Researcher: The target is an N-acetyltransferase domain-containing protein from Gammaproteobacteria.

Target sequence: MLIRLAKIEDLEKMIEIYNQAVGTRCATGDTEQVDYKKQLAWFHTHCSHKKPIFVAEFDGKVIGYNYLSDYRGERLAFRFTMETSYYIEQHYQRKGVASKLMEQVIAFCQQNGIKNLIAFVMEHNKPSIKFLEKQGFQQWGLLPRIADFNGIEYNHTIYGKRIEASVGCVLRTIAKQRQ

Starting binder: MEKDIKGPEGYIKLQEREEKLAKKEGIKDPVSQFNLMQLIAEAAEKNGKTSVADISDEEWEKIEKEALELLKKQ

Modeller: Every structure and outcome here is computed, and none has been confirmed by experiment.

Researcher: The first variant combines p.Lys6Phe and p.Gln38Tyr. In the binder, loop residue Lys6 grazes target Ser48, and Gln38 in helix 2 rests against target Lys50. Is it predicted to outperform the starting design?

Modeller: Yes, and it becomes the parent. Both rings pack against target Lys50, probably suiting its long hydrocarbon stem, and Tyr38 also reaches target Ile174. Binder Tyr11 gains a hydrogen bond to the target's Ala6 backbone, and binder Glu45 a salt bridge to Lys50. This comparison cannot divide the credit between the substitutions.

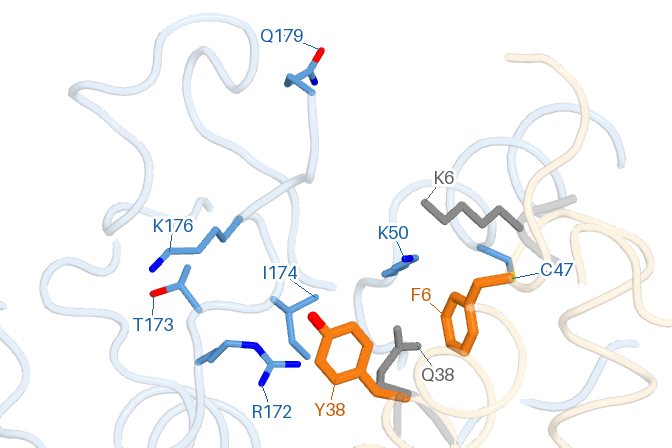
Substitutions p.Lys6Phe and p.Gln38Tyr near target Lys50 and Ile174, with old side chains gray, new ones orange and target residues blue. Each close-up shows one of several predicted models, with close polar atoms joined by dashes; some don't hold up in repeat predictions, and the text doesn't count them.

Researcher: Is predicted binding preserved, improved or reduced when p.Phe6Lys reverts the ring lying on target Lys50?

Modeller: Reduced, so Phe6 stays. The lysine makes a backbone hydrogen bond to target Ser48, but the new bonds from binder Tyr11 and Glu45 disappear. A positive charge may be unwelcome so near Lys50.

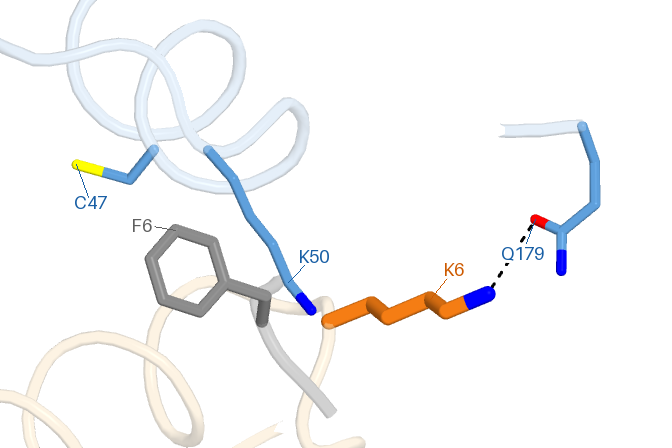
Substitution p.Phe6Lys beside target Cys47 and Lys50.

Researcher: Pro8, in the binder's helix 1, sits against target His44. Would p.Pro8Val be expected to bind more weakly or more strongly?

Modeller: More strongly, most likely, and this is the new parent. Valine packs on target Phe43 as well as His44 and makes a backbone hydrogen bond to His44, though binder Tyr38 loses target Ile174. Valine offers a compact nonpolar surface and the backbone NH that proline lacks, and either could help.

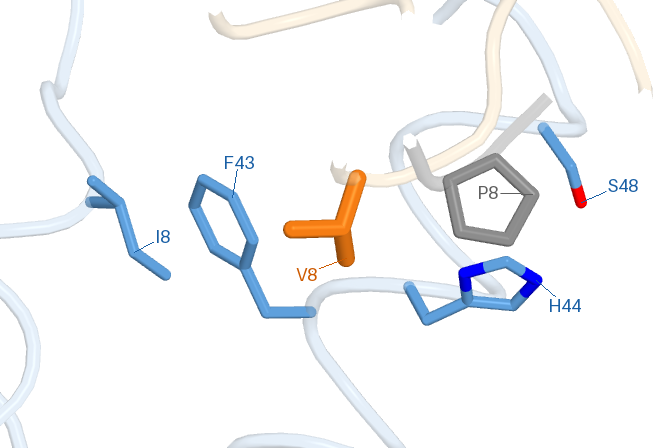
Substitution p.Pro8Val with target Phe43 and His44.

Researcher: Binder Phe6 now shares a backbone hydrogen bond with target Ser48 while packing on Lys50. Say what p.Phe6Leu does to the modelled interaction.

Modeller: Nothing notable, and the parent is unchanged. Leucine keeps both contacts, so an aromatic ring seems unnecessary here.

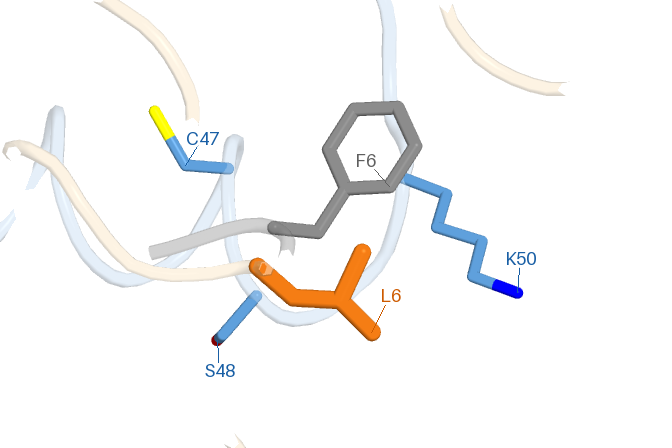
Substitution p.Phe6Leu near target Ser48 and Lys50.

Researcher: Tyr11 in binder helix 1 hydrogen-bonds to the target's Ala6 backbone and packs on its Phe43 and Cys47. Does p.Tyr11Leu outperform the parent in the predictions?

Modeller: No, it falls far short, with no reliable bound arrangement. Leucine is shorter and has no hydroxyl, so it presumably cannot bridge the nonpolar patch and the Ala6 backbone.

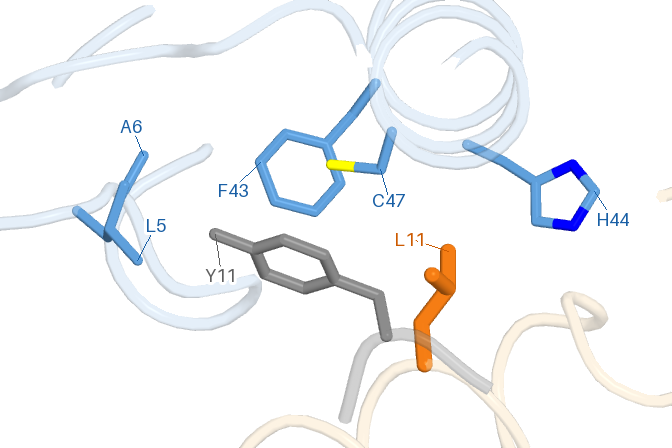
Substitution p.Tyr11Leu with target Ala6, Phe43 and Cys47.

Researcher: Gln33 in binder helix 2 only brushes target Leu5. Does p.Gln33Val preserve, improve or reduce predicted binding?

Modeller: It greatly reduces it, and the binder cannot be placed with confidence. So slight a contact does not explain that. Valine's branching might disturb this stretch of helix.

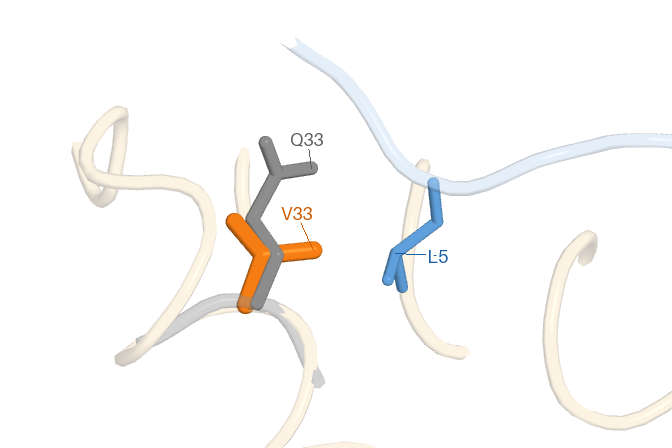
Substitution p.Gln33Val near target Leu5.

Researcher: Binder Val8 touches target Phe43 and His44, with a backbone hydrogen bond to the latter. Should we expect weaker or stronger binding from p.Val8His?

Modeller: Weaker, most likely. The histidine packs on and hydrogen-bonds to target His44 but misses Phe43. Proline misses it too, which suggests that reaching Phe43 is part of valine's advantage.

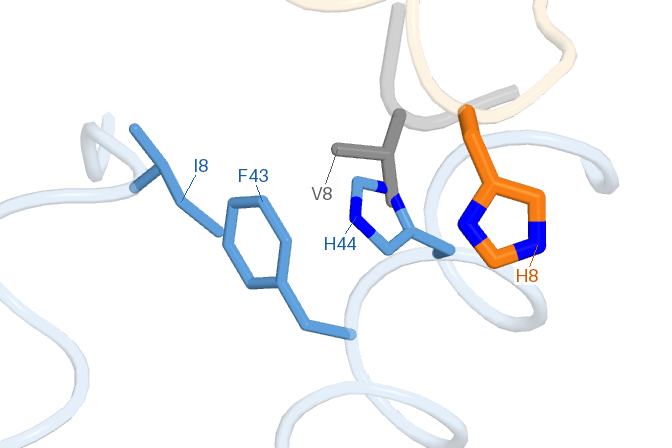
Substitution p.Val8His beside target Phe43 and His44.

Researcher: Met37 in binder helix 2 has a glancing contact with target Leu5. What does p.Met37Ser do to the computed interaction?

Modeller: It loosens it greatly. Serine makes no lasting target contact, and the binder shifts. Its Tyr38 meets target Arg172, but its Val8 and Tyr11 leave target Phe43, and the Ala6 hydrogen bond breaks. Methionine's bulk may support the shape of the binding face.

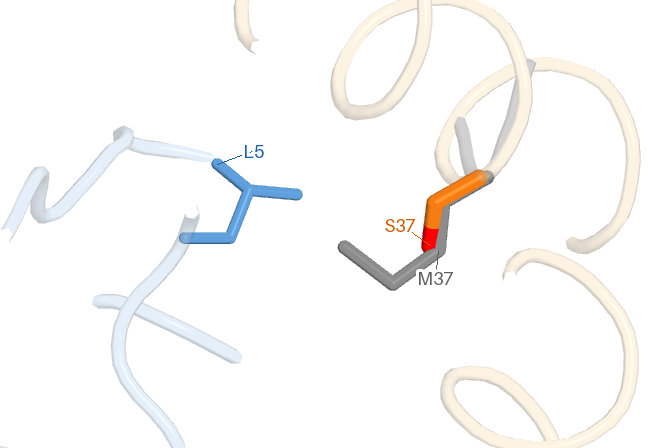
Substitution p.Met37Ser near target Leu5.

Researcher: Pro30 in binder helix 2 nestles among target Ile3, Arg4, Phe54 and Gln104. Is p.Pro30Glu predicted to beat the parent?

Modeller: No, it does far worse, and no dependable complex emerges. A flexible, charged side chain probably fits poorly where a small rigid ring meets Ile3 and Phe54, even with Arg4 nearby.

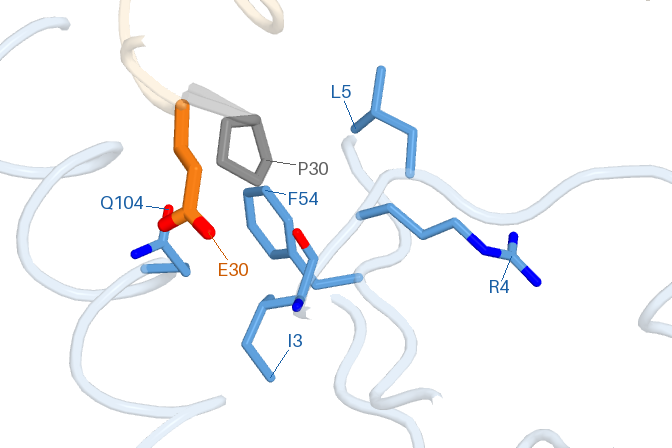
Substitution p.Pro30Glu, laid onto the parent's pose, with target Ile3, Arg4, Phe54 and Gln104.

Researcher: Gly7, in the binder's loop, lightly touches target His44 and Cys47. Is modelled binding preserved, improved or reduced after p.Gly7Ala?

Modeller: Reduced, although binder Glu19 gains a salt bridge to target Lys7. Alanine grazes only His44. The loop may need a backbone shape that glycine adopts more easily.

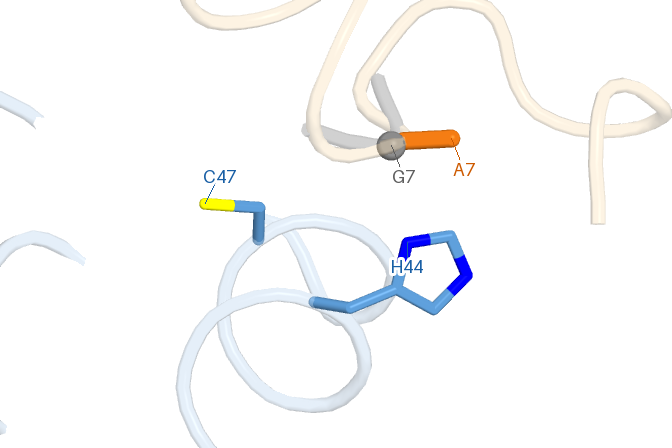
Substitution p.Gly7Ala near target His44 and Cys47.

Researcher: Back at binder Phe6, which contacts target Ser48 and Lys50, would p.Phe6Ala be predicted to bind more weakly or more strongly?

Modeller: Probably neither, so the parent keeps Phe6. Alanine retains the backbone bond to Ser48 and gives up the Lys50 packing. That packing appears dispensable, and the earlier gain at this position may owe more to removing lysine than to adding a ring.

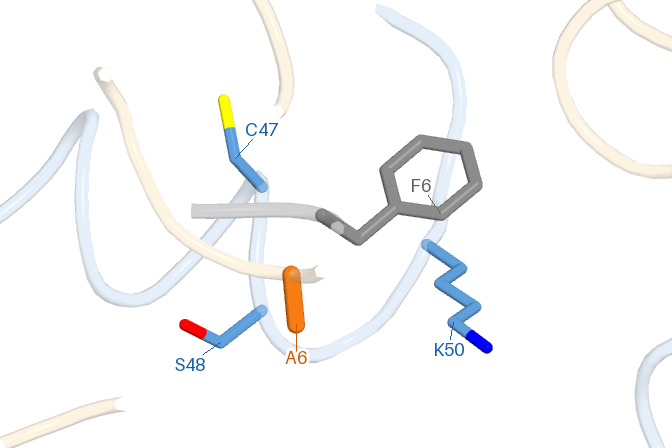
Substitution p.Phe6Ala beside target Ser48 and Lys50.

Researcher: In binder helix 1, Ile12 packs on target Ile8, while Gln15 hydrogen-bonds to the target's Ala6 backbone and leans on its Lys7. What do p.Ile12Met and p.Gln15Met together do to the predicted interaction?

Modeller: They loosen it. Met12 still meets Ile8, Met15 lies against target Leu5 and Lys7, and the salt bridge from binder Glu19 to Lys7 appears. Losing the glutamine's hydrogen bond is a plausible cause, but neither substitution is tested alone.

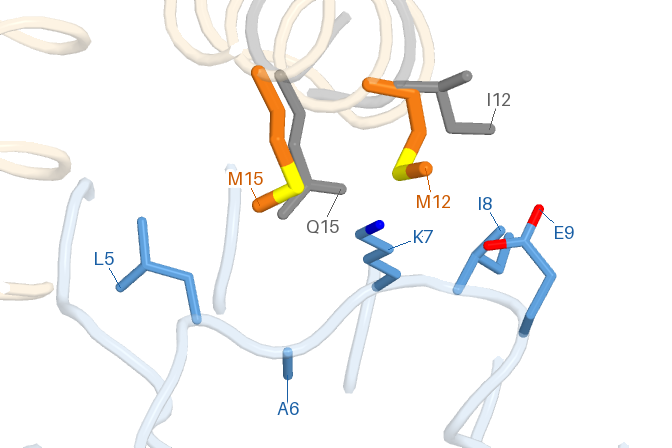
Substitutions p.Ile12Met and p.Gln15Met along target Leu5, Ala6, Lys7 and Ile8.

Researcher: Ala43 in binder helix 2 has no consistent target contact. Is p.Ala43Val expected to outperform the parent?

Modeller: Yes, and it is carried forward as the parent. Valine has no consistent target contact either, so the contacts leave the gain unexplained. It might improve packing within the binder.

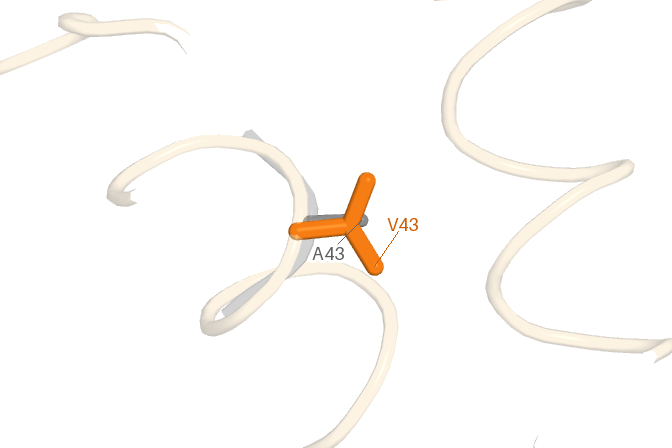
Substitution p.Ala43Val, with no target residue close enough to be drawn.

Researcher: Binder Gly7 skims target His44, Cys47 and Ser48, and binder Tyr11 holds target Ala6, Phe43 and Cys47. With p.Gly7Ala plus p.Tyr11Met, is predicted binding preserved, improved or reduced?

Modeller: Sharply reduced. Ala7 grazes only His44, and Met11 keeps only Cys47. Binder Val8 loses Phe43 and His44, while binder Phe6 picks up contacts with His44 and Ser48. Since p.Gly7Ala alone already does harm in the previous parent, both substitutions may contribute.

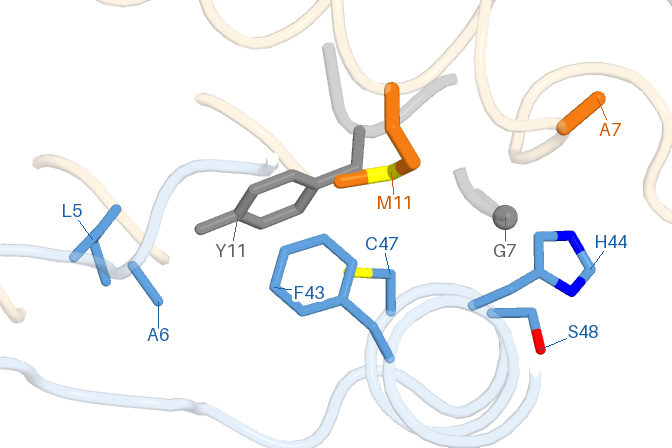
Substitutions p.Gly7Ala and p.Tyr11Met with target Ala6, Phe43, His44 and Cys47.

Researcher: Ala41 in binder helix 2 makes no regular contact with the target. Would p.Ala41Tyr give weaker or stronger computed binding?

Modeller: Much weaker, most likely. Tyrosine finds no steady partner on the target. Binder Asp4 and Val31 gain contacts, but Phe6, Val8 and Tyr11 lose their links to target Lys50, Phe43 and Ala6, respectively. The large ring may crowd the binder's own structure.

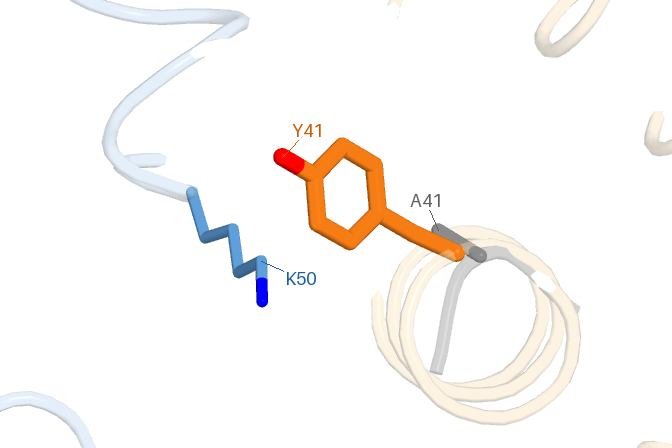
Substitution p.Ala41Tyr near target Lys50.

Researcher: Binder Tyr11 bonds to the target's Ala6 backbone and lies against its Phe43 and Cys47. Say what p.Tyr11Phe does to the modelled interaction.

Modeller: It loosens it greatly. The ring still packs on both residues, but the hydrogen bond is gone. Binder Phe6 and Glu45 also lose target Lys50, and binder Val8 loses Phe43, despite new contacts from binder Glu19 and Val31. Only a hydroxyl has been removed, which points to its bond as an anchor and fits the leucine and methionine results.

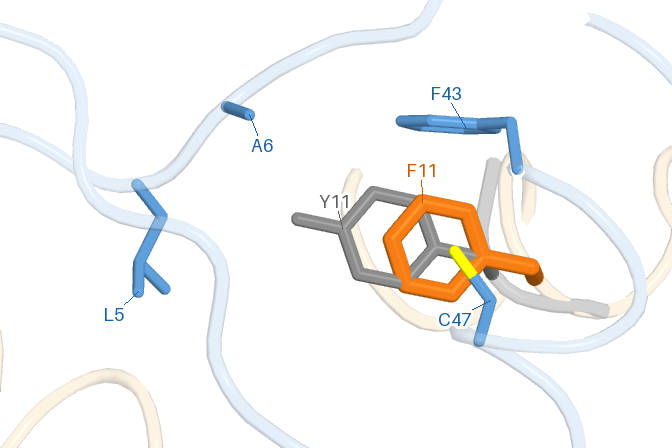
Substitution p.Tyr11Phe with target Ala6, Phe43 and Cys47.

Researcher: Binder Gly7 lies lightly against target His44, Cys47 and Ser48. Do the predictions put p.Gly7Arg ahead of the parent?

Modeller: No, it underperforms. Arginine makes no stable target contact, and binder Val8 loses its backbone bond to His44. Both small and large replacements do worse, suggesting that the loop depends on glycine's conformational freedom.

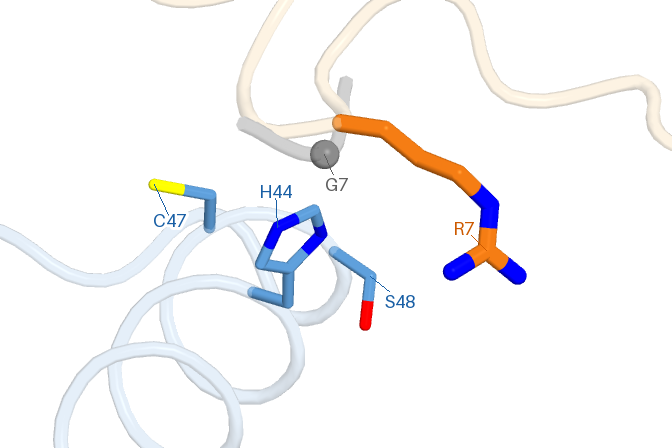
Substitution p.Gly7Arg near target His44, Cys47 and Ser48.

Researcher: Val31 in binder helix 2 packs against target Phe54, Gln104, Ala107 and Phe108. Is predicted binding preserved, improved or reduced by p.Val31His?

Modeller: Greatly reduced. Histidine touches target Phe108 and Gln111 but loses the other three, and binder Val8 again loses its backbone bond to target His44. The ring is probably too large and polar for this mostly hydrophobic hollow.

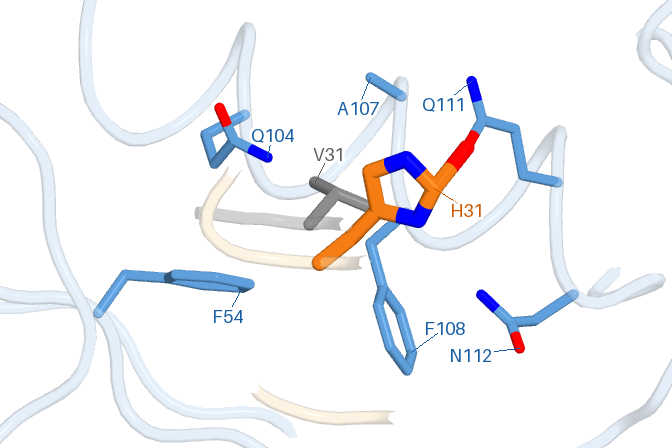
Substitution p.Val31His among target Phe54, Ala107, Phe108 and Gln111.

Researcher: Which design comes out best overall?

Modeller: The one carrying p.Lys6Phe, p.Pro8Val, p.Gln38Tyr and p.Ala43Val. It is predicted to bind far better than the starting design, with a confidently modelled interface.

Its sequence: MEKDIFGVEGYIKLQEREEKLAKKEGIKDPVSQFNLMYLIAEVAEKNGKTSVADISDEEWEKIEKEALELLKKQ

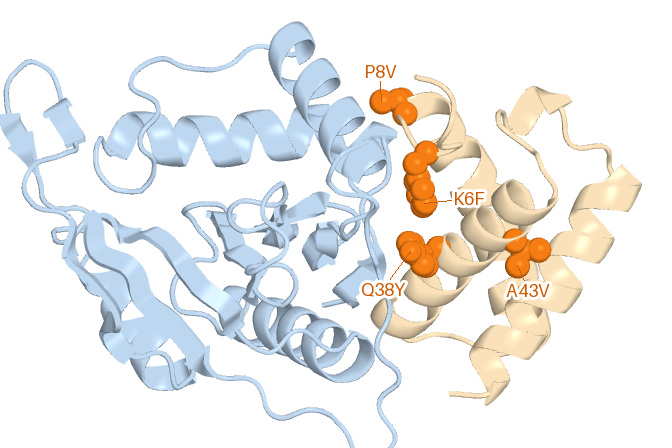
The whole final complex, with the target pale blue, the binder pale orange and the side chains that differ from the start as orange spheres.

Researcher: What does this target want from a binder?

Modeller: On binder helix 1, the predictions favor tyrosine at 11, with its ring on target Phe43 and Cys47 and its hydroxyl on the Ala6 backbone. They favor a compact nonpolar valine at 8 against target Leu40, Phe43 and His44, preceded by glycine. Binder Ile12 and Gln15 are best kept, though the evidence covers only the pair.

On helix 2, they favor the small nonpolar Pro30 and Val31 around target Phe54. Binder Phe34 packs among target Leu5, Lys50, Lys51, Pro52 and Phe108, and binder Asn35 hydrogen-bonds to target Gln111, Asn112 and Arg172, but neither is tested by substitution. Binder Tyr38 and Glu45 meet target Lys50 with a ring and a negative charge, while nearby position 6 accepts phenylalanine, leucine or alanine.

They disfavor lysine at binder position 6, histidine at 8 or 31, glutamate at 30 and loss of the Tyr11 hydroxyl. Binder positions with little or no target contact matter too: the predictions favor valine at 43, and keeping Gln33, Met37 and Ala41.